Engineer: A glutamate sits on the face of a target helix, just past an aromatic tyrosine and a turn away from a phenylalanine. That is our site on a DUF2203 domain-containing protein from unclassified Cyanobacteriota, and the binder is a nanobody.

The target sequence: MPAQAPTKKFFSLEEAVALLPFVRATFAEAHKAMLPLRDEVILYKRLQQSREEEALDYDDPDLVAINQILEEKISAYEDLFRLWIGKLTDKGIQVKQFEKGLIDFPYRSADTGEEYLLCWHLKDDGLFYFHGPNEGFAGRKPITLLPE

The starting nanobody: QVQLVETGGGLVQTGGSLRLSCKASGRTSRINTMGWFRQAPGKERDFVAKIRREDGETTYADSVKGRFTISRDNASNMVYLLMNNLKPEDTAVYYCAASGARGEFDYSELFYNYWGQGTQVTVSS

In silico complex, binder last:
């Protein structure tokens, strides 16, 4: 099961669709705000890899310094991630992959009580797919098959 | 510094089971999260599972929930991935990864700064 807040909200299809403009705007702003720090993390990961190939042991002073900076930048990135993700999770939306804007809206069939996830990411023009709780993005099906 | 070494990969039939192990060595006191990623041929490296040192909290990708179990032994700095009911789509190189971050939102490999060399898992039809 995806990580859940203490109170789990289920969305109607109509509610989820109505939130898409907010979700798009949130990801657009979050990605812009976080991009510079993301680039720094990527840079320091490359420096770490390069130095690891040259170092004689893991106590190498340059490698230790690089690792410390990388840890600090990853921590800062996580703090910003928490801030932006909170804007979505406070509404009951599950964020599955931040960079692609991959989210799920929990949904429950009124007819059967079965739970599904309404699936969307930034490349989707609308909310057109869903999947079961254990199927993920690769298993998503057209919304026309969603049990009511 | 931290070194991660994976073992336990191999060839297994559909429906079978396999247990991967990852040993962390070096300056492991700064590790707060360990996990597993996998990379199928021609694909990006994808999150599989993670476990937090502080409280043992686990997180799984949707595609493996109910089939895979991550666990750790803090005394030995070992992390395990028990994989049951394996499918051909589970075929990939599996990487152990570690981070000093709390890992609350870490489906992205960007949060992990230490990586193992990978171990191949092949699931035959």
């Amino acid at each position: 099961m995806p990580a859940q807040a203490p109170t789990k909200k289920f969305f109607s299809l109509e509610e989820a669709v109505a939130l898409l403009p907010f979700v798009r705007a949130t990801f657009a702003e979050a990605h812009k705000a976080m991009l510079p720090l993301r680039d720094e993390v990527i840079l320091y990961k490359r420096l770490q890899q390069s130095r690891e190939e040259e170092a004689l042991d893991y106590d190498d002073p340059d490698l230790v310094a690089i690792n410390q900076i990388l840890e600090e930048k990853i921590s800062a990135y996580e703090d910003l991630f928490r801030l932006w993700i909170g804007k979505l999770t406070d509404k009951g939306i599950q964020v599955k992959q931040f960079e692609k804007g991959l989210i799920d809206f929990p949904y429950r069939s009124a007819d059967t009580g079965e739970e599904y996830l309404l699936c969307w990411h930034l490349k989707d023009d609308g909310l057109f797919y869903f999947h079961g709780p254990n199927e993920g993005f690769a298993g998503r099906k057209p919304i026309t098959l969603l049990p009511e | 510094q931290v070194q991660l070494v994976e073992t336990g990969g191999g060839l297994v039939q559909t429906g079978g089971s396999l247990r991967l192990s990852c040993k962390a060595s070096g300056r492991t006191s700064r590790i707060n999260t360990m996990g597993w990623f996998r990379q199928a041929p021609g694909k990006e490296r994808d999150f599989v599972a993670k476990i937090r040192r502080e409280d043992g909290e686990t997180t799984y990708a949707d595609s493996v929930k109910g089939r895979f179990t991550i666990s750790r032994d803090n005394a030995s700095n070992m992390v395990y991935l028990l994989m049951n009911n394996l499918k051909p789509e589970d075929t990939a190189v599996y990487y152990c990864a570690a981070s000093g971050a709390r890992g609350e939102f870490d489906y992205s490999e960007l949060f992990y700064n230490y990586w193992g060399q990978g171990t191949q898992v092949t699931v035959s039809s």

Analyst: That residue is the target's Glu78, and the nanobody's CDR3 loop lies across its helix. Numbering runs sequentially along each chain, without an antibody scheme. All structures and effects here are computed, and none is confirmed by experiment.

Engineer: Each variant is compared with the incumbent, the best design so far. What happens with phenylalanine in place of Gly26 in CDR1, plus tyrosine in place of Phe111 and glutamine in place of Tyr114 in CDR3?

Analyst: Predicted binding is reduced, and the model cannot place this variant reliably. In the incumbent, Phe111 rests against the target's Tyr77 and Glu78, while Tyr114 meets its Asn67 and hydrogen-bonds to its Glu71. Disturbing either could be costly, but the mutations cannot be separated.

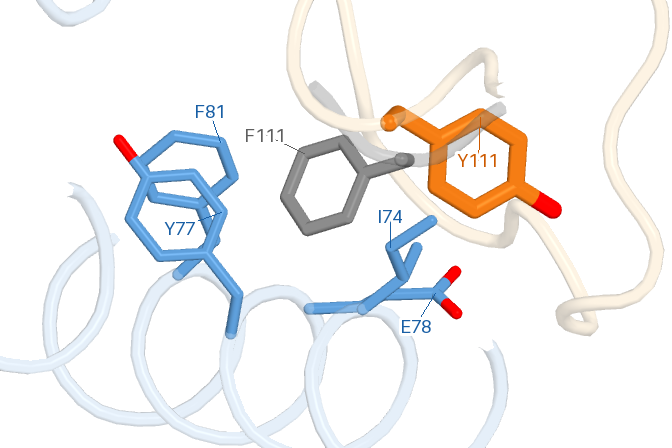
Tyrosine in place of Phe111 near target Ile74, Tyr77, Glu78 and Phe81, with the old side chain gray, the new orange and the target's residues blue. Throughout, dashed lines are the polar contacts of just the one model drawn; a bond that most other predictions lack is treated as absent in the text.

Engineer: And arginine in place of Glu109, in CDR3?

Analyst: Predicted binding is unchanged. Both residues hydrogen-bond to the target's Lys45 through the backbone, which may explain why reversing the side chain's charge matters so little.

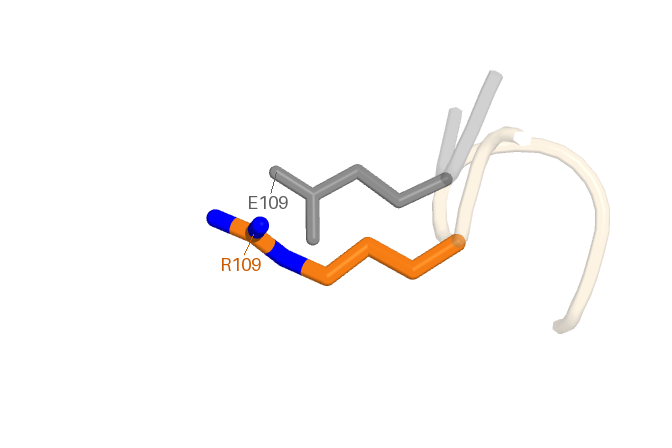
Arginine in place of Glu109, with no target residue near enough to draw.

Engineer: What about methionine in place of Tyr107, in the same loop?

Analyst: That leaves predicted binding about level. The tyrosine only grazes the target's Lys96 and methionine finds no lasting partner, so there seems little to lose. The binder's Phe105 gains contact with target Glu78, without evident benefit.

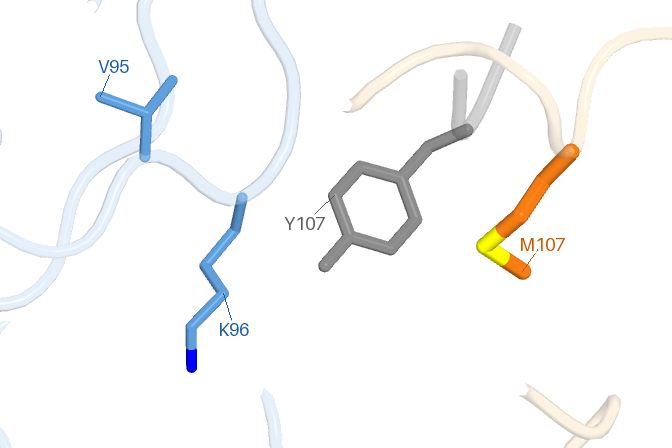
Methionine in place of Tyr107, near target Val95 and Lys96.

Engineer: Suppose we have alanine in place of Phe105.

Analyst: Again, predicted binding holds steady. The ring lies against the target's Phe81 and Ile85. Alanine loses Ile85 but still reaches Phe81 and adds a backbone hydrogen bond to Glu78, which may compensate.

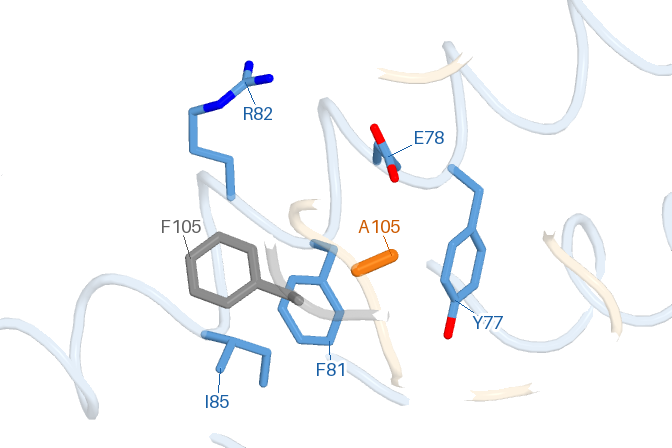
Alanine in place of Phe105, beside target Glu78, Phe81 and Ile85.

Engineer: How about aspartate in place of Gly26, proline in place of Gly103 and methionine in place of Phe111?

Analyst: Together they leave predicted binding unchanged. Position 26 stays clear of the target. Proline, which has no amide hydrogen to donate, loses the glycine's backbone bond to target Glu78. Methionine covers the target's Tyr77 and Glu78 as the ring does, suggesting that a flexible hydrophobic chain can serve there.

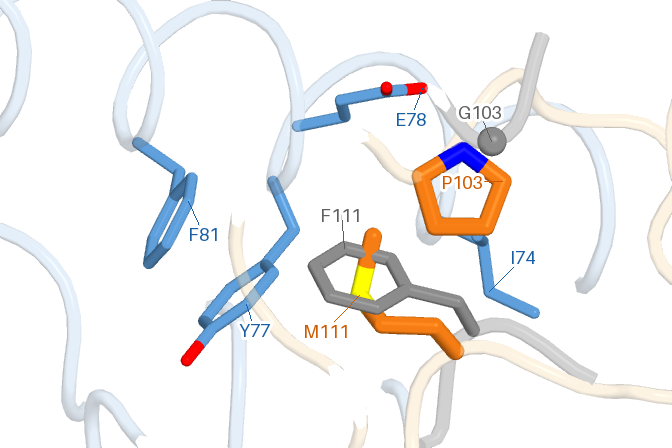
Methionine in place of Phe111 and proline in place of Gly103, near target Tyr77, Glu78 and Phe81.

Engineer: What does tyrosine in place of Arg102 do?

Analyst: Predicted binding is sharply reduced, with no dependable placement on the target. Arg102 makes a backbone hydrogen bond to the target's Glu78 and sits near its like-charged Arg82. Tyrosine would remove that repulsion and could keep the bond, so the contacts do not explain the loss.

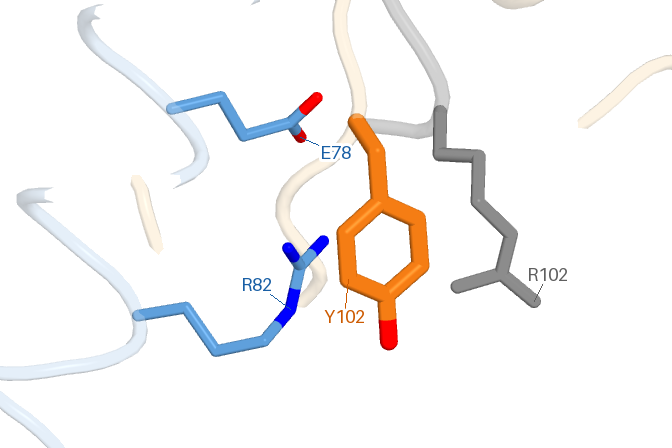
Tyrosine in place of Arg102, laid onto the earlier design's pose beside target Glu78 and Arg82.

Engineer: Take arginine in place of Ala101, serine in place of Gly103 and tyrosine in place of Phe105.

Analyst: Predicted binding is improved, and this becomes the incumbent. Ala101 hardly reaches the target, whereas arginine lies along its Ile74 and Ser75, hydrogen-bonds to Ser75 and forms a salt bridge with Glu78. Ser103 also hydrogen-bonds to Glu78, and Tyr105 adds the target's Arg82 to its contacts with Phe81 and Ile85. The binder's Tyr107 settles against target Phe81 and Lys96, while Arg102 gives up its backbone bond. A positive charge and a hydroxyl both suit an acidic partner, though no single mutation can be credited.

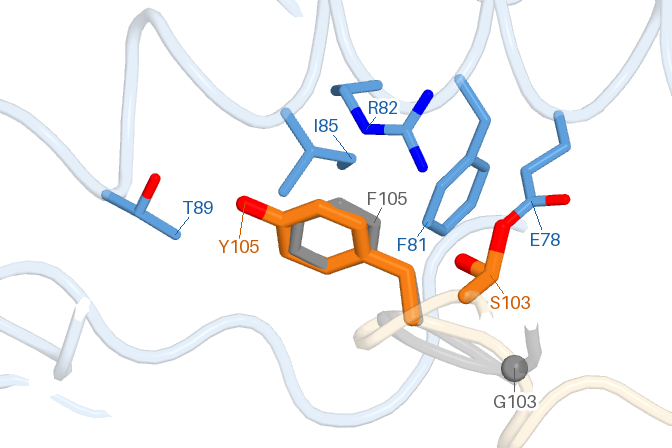
Tyrosine in place of Phe105 and serine in place of Gly103, near target Glu78, Phe81, Arg82 and Ile85.

Engineer: From there, what about aspartate in place of Gly26, serine in place of Tyr105 and tryptophan in place of Tyr112?

Analyst: There is a large reduction in predicted binding, and the docking becomes uncertain. Serine is too small to cover the target's Phe81, Arg82 and Ile85, and tryptophan might displace the backbone that bonds to its Lys45. Yet earlier variants tolerate both Asp26 and a small residue at 105, so the cause stays open.

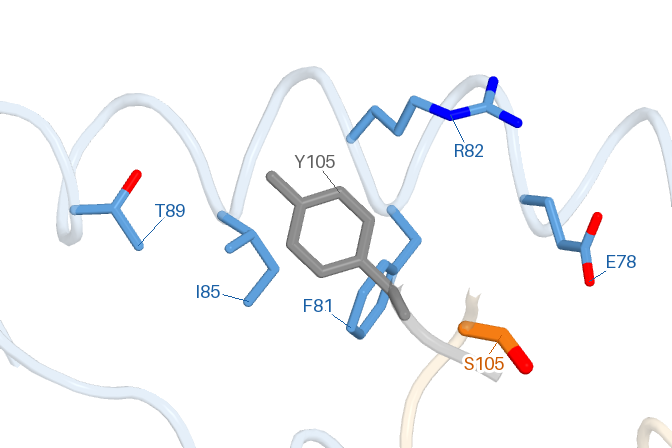
Serine in place of Tyr105, beside target Phe81, Arg82 and Ile85.

Engineer: And phenylalanine in place of Tyr105, aspartate in place of Leu110 and tyrosine in place of Phe111?

Analyst: Predicted binding is greatly reduced, again without a trustworthy structure. Phe105 merely restores the starting residue. Leu110 now leans on the target's Arg38 and Tyr77, and Phe111 on its Tyr77, Glu78 and Phe81. Adding a charge and a hydroxyl to this hydrophobic pair may be unfavorable, since polar groups are costly to bury. Tyr111 also appears in the first variant, but never alone.

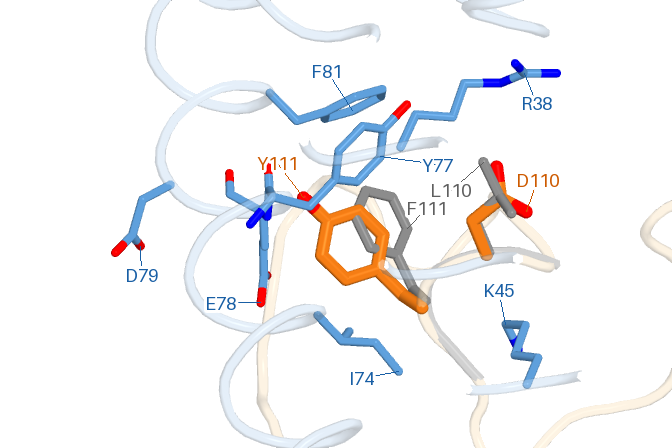
Aspartate in place of Leu110 and tyrosine in place of Phe111, laid onto the earlier design's pose near target Arg38, Lys45, Tyr77 and Glu78.

Engineer: What about glutamine in place of Glu104, in CDR3?

Analyst: No real change in predicted binding follows. At the start Glu104 forms a salt bridge with the target's Arg82, but in this incumbent it only brushes Glu78. Glutamine makes no stable contact, so the charge appears dispensable here.

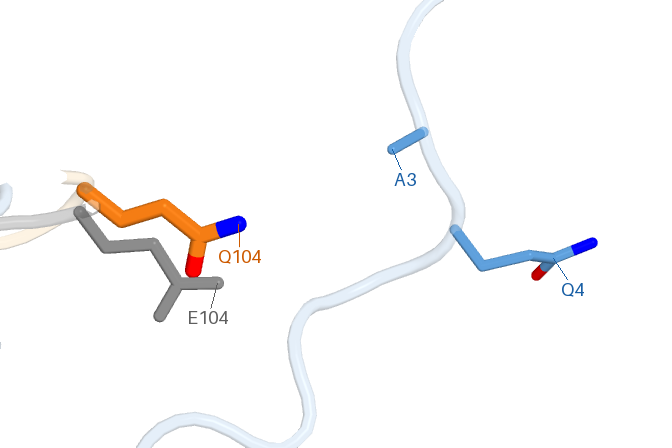
Glutamine in place of Glu104, with target Ala3 and Gln4.

Engineer: How does isoleucine in place of Leu110 fare?

Analyst: It improves predicted binding and gives us a new incumbent. Isoleucine keeps the target's Tyr77, trades Arg38 for the hydrophobic Val41 and Ile42, and makes a backbone hydrogen bond to Lys45. Branching closer to the backbone may fit this patch better.

The effects spread. The binder's Arg27 meets target Tyr58, and its framework Arg45 and Asp46 engage target Lys100 through a backbone bond and a salt bridge. Meanwhile the binder's Asn113 lets go of target Gln48 and Leu70, and Arg101 stops resting on target Ser75.

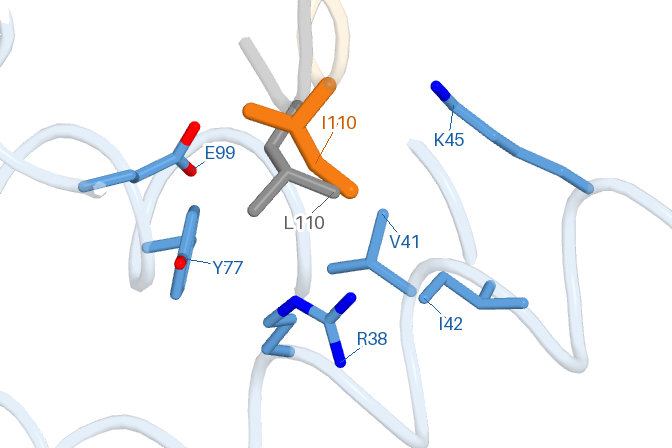
Isoleucine in place of Leu110, among target Arg38, Val41, Ile42, Lys45 and Tyr77.

Engineer: And valine in place of Thr33, in CDR1?

Analyst: Predicted binding stays where it is. Neither residue holds onto the target. The binder's Arg45 loses its backbone bond to target Lys100, apparently at little cost.

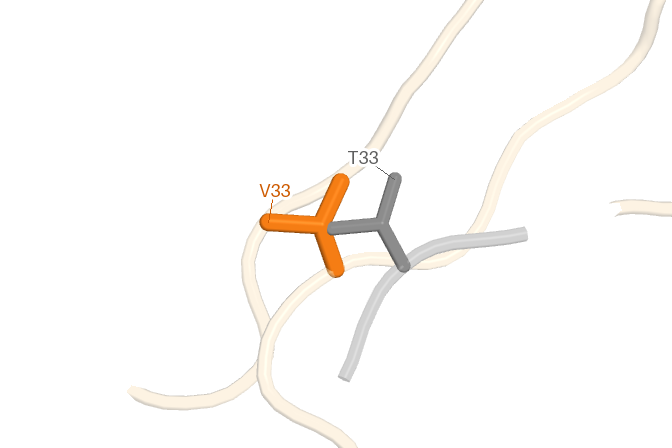
Valine in place of Thr33, with no target residue within drawing range.

Engineer: Consider valine in place of Ser108, leucine in place of Phe111 and asparagine in place of Tyr114.

Analyst: Predicted binding is essentially unchanged, despite several lost contacts. Valine keeps the target's Phe81 but lacks the hydroxyl that bonds to its Glu99. Leucine touches only Glu78, where the ring also spans Ile74, Tyr77 and Phe81. Asparagine drops the hydrogen bond Tyr114 now makes to target Glu52, and the framework's links to target Lys100 and Glu104's backbone bond to target Glu78 vanish. New contacts, from Ile110 to target Arg38 and Asn113 to target Glu71, may offset this.

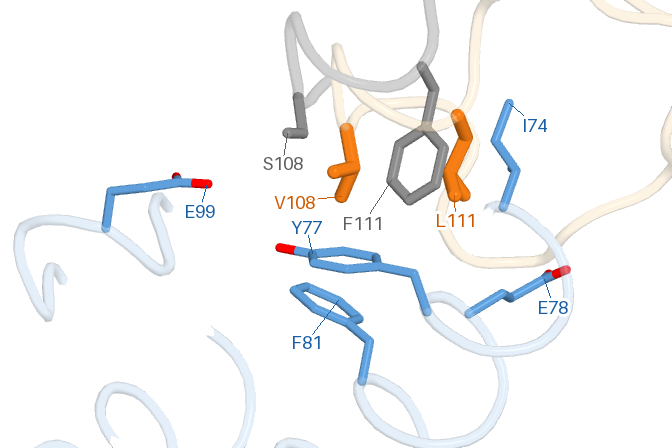
Leucine in place of Phe111 and valine in place of Ser108, near target Tyr77, Glu78, Phe81 and Glu99.

Engineer: What about tryptophan in place of Arg53, in CDR2?

Analyst: The swap leaves predicted binding unchanged. Neither side chain engages the target, consistent with a position outside the interface.

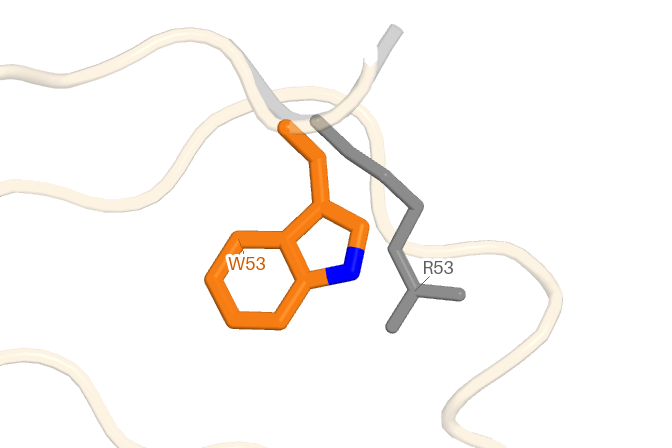
Tryptophan in place of Arg53, with no target residue close enough to show.

Engineer: And tyrosine in place of Arg102, proline in place of Ser103 and histidine in place of Tyr107?

Analyst: Predicted binding is heavily reduced. Proline forfeits the serine's hydrogen bond to target Glu78, and histidine leaves the target's Gln97, only skimming Lys96. The binder also loses Glu104's backbone bond to Glu78 and its links to target Lys100, though Ile110 gains target Arg38. Position 102 scarcely meets the target either way, but Tyr102 is suspect because it is damaging alone, perhaps by altering the loop's shape.

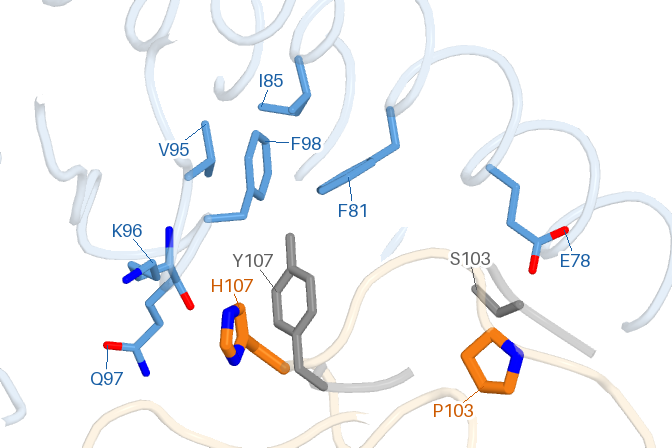
Histidine in place of Tyr107 and proline in place of Ser103, near target Glu78, Phe81, Lys96 and Gln97.

Engineer: Now tryptophan in place of Phe111, glycine in place of Tyr112 and phenylalanine in place of Tyr114?

Analyst: This variant's predicted binding is much reduced, and its position on the target is unresolved. Tryptophan may crowd the space by the target's Ile74, Tyr77, Glu78 and Phe81. Glycine could loosen the backbone that holds its Lys45, and phenylalanine lacks a hydroxyl for its Glu52. Any of these could contribute.

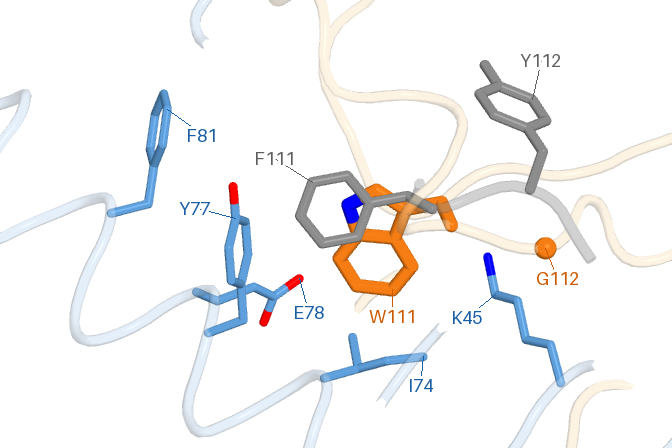
Tryptophan in place of Phe111 and glycine in place of Tyr112, near target Lys45, Tyr77, Glu78 and Phe81.

Engineer: What about tryptophan in place of Arg53, with alanine in place of Ser99 and leucine in place of Gly100 in CDR3?

Analyst: Predicted binding is improved, making this the incumbent. None of these positions makes lasting target contact, before or after. However, the binder's Arg101 again rests on target Ser75, and Tyr114 nestles against target Glu52. Since Trp53 alone is neutral, the CDR3 mutations may help by steadying the loop, though that is an inference.

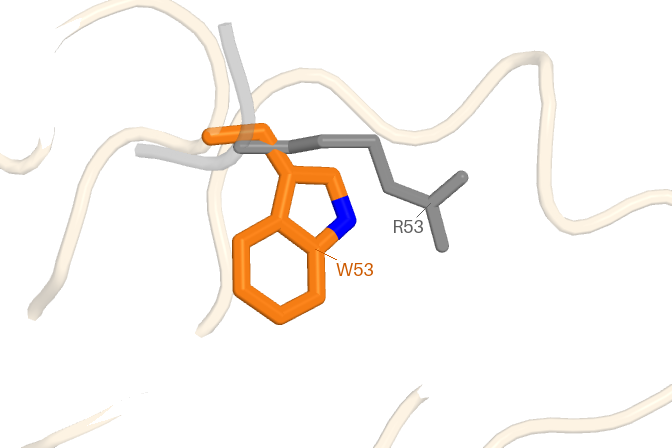
Tryptophan in place of Arg53, with no target residue nearby to draw.

Engineer: Which design comes out best overall?

Analyst: That one, which carries Trp53, Ala99, Leu100, Arg101, Ser103, Tyr105 and Ile110. Its predicted binding is greatly improved over the start, and its interface is modelled with confidence.

Its sequence: QVQLVETGGGLVQTGGSLRLSCKASGRTSRINTMGWFRQAPGKERDFVAKIRWEDGETTYADSVKGRFTISRDNASNMVYLLMNNLKPEDTAVYYCAAALRRSEYDYSEIFYNYWGQGTQVTVSS

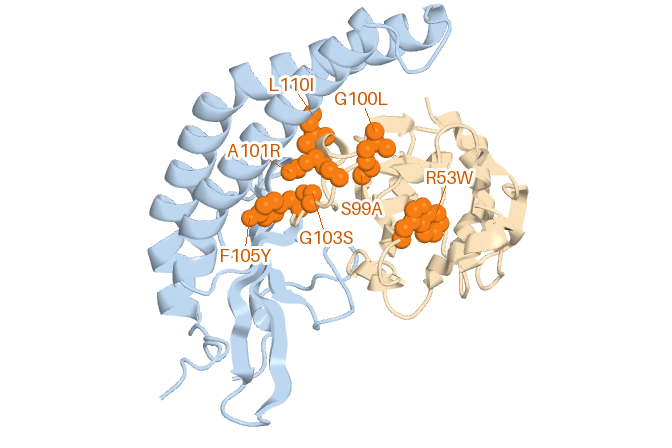
The whole final complex, with the target pale blue, the binder pale orange and side chains that differ from the start as orange spheres.

Engineer: So what does this target want from a binder?

Analyst: The predictions favor a CDR3 that surrounds the target's Glu78 with polar partners and covers the hydrophobic surface beside it. Arg101 bridges to target Glu71 and Glu78, Ser103 offers a hydroxyl, and Tyr105 lies over target Phe81, Arg82 and Ile85, though these three are supported as a set. The clearest single preference is isoleucine at 110, against target Val41, Ile42 and Tyr77. Position 111 suits phenylalanine, with methionine and leucine tolerated, and the backbone at 110 and 112 holds target Lys45. Alanine at 99 and leucine at 100 may support the loop indirectly.

Avoid tyrosine at 102. On weaker evidence, from combined mutations, the predictions also disfavor aspartate at 110, tyrosine or tryptophan at 111, and replacing Tyr112.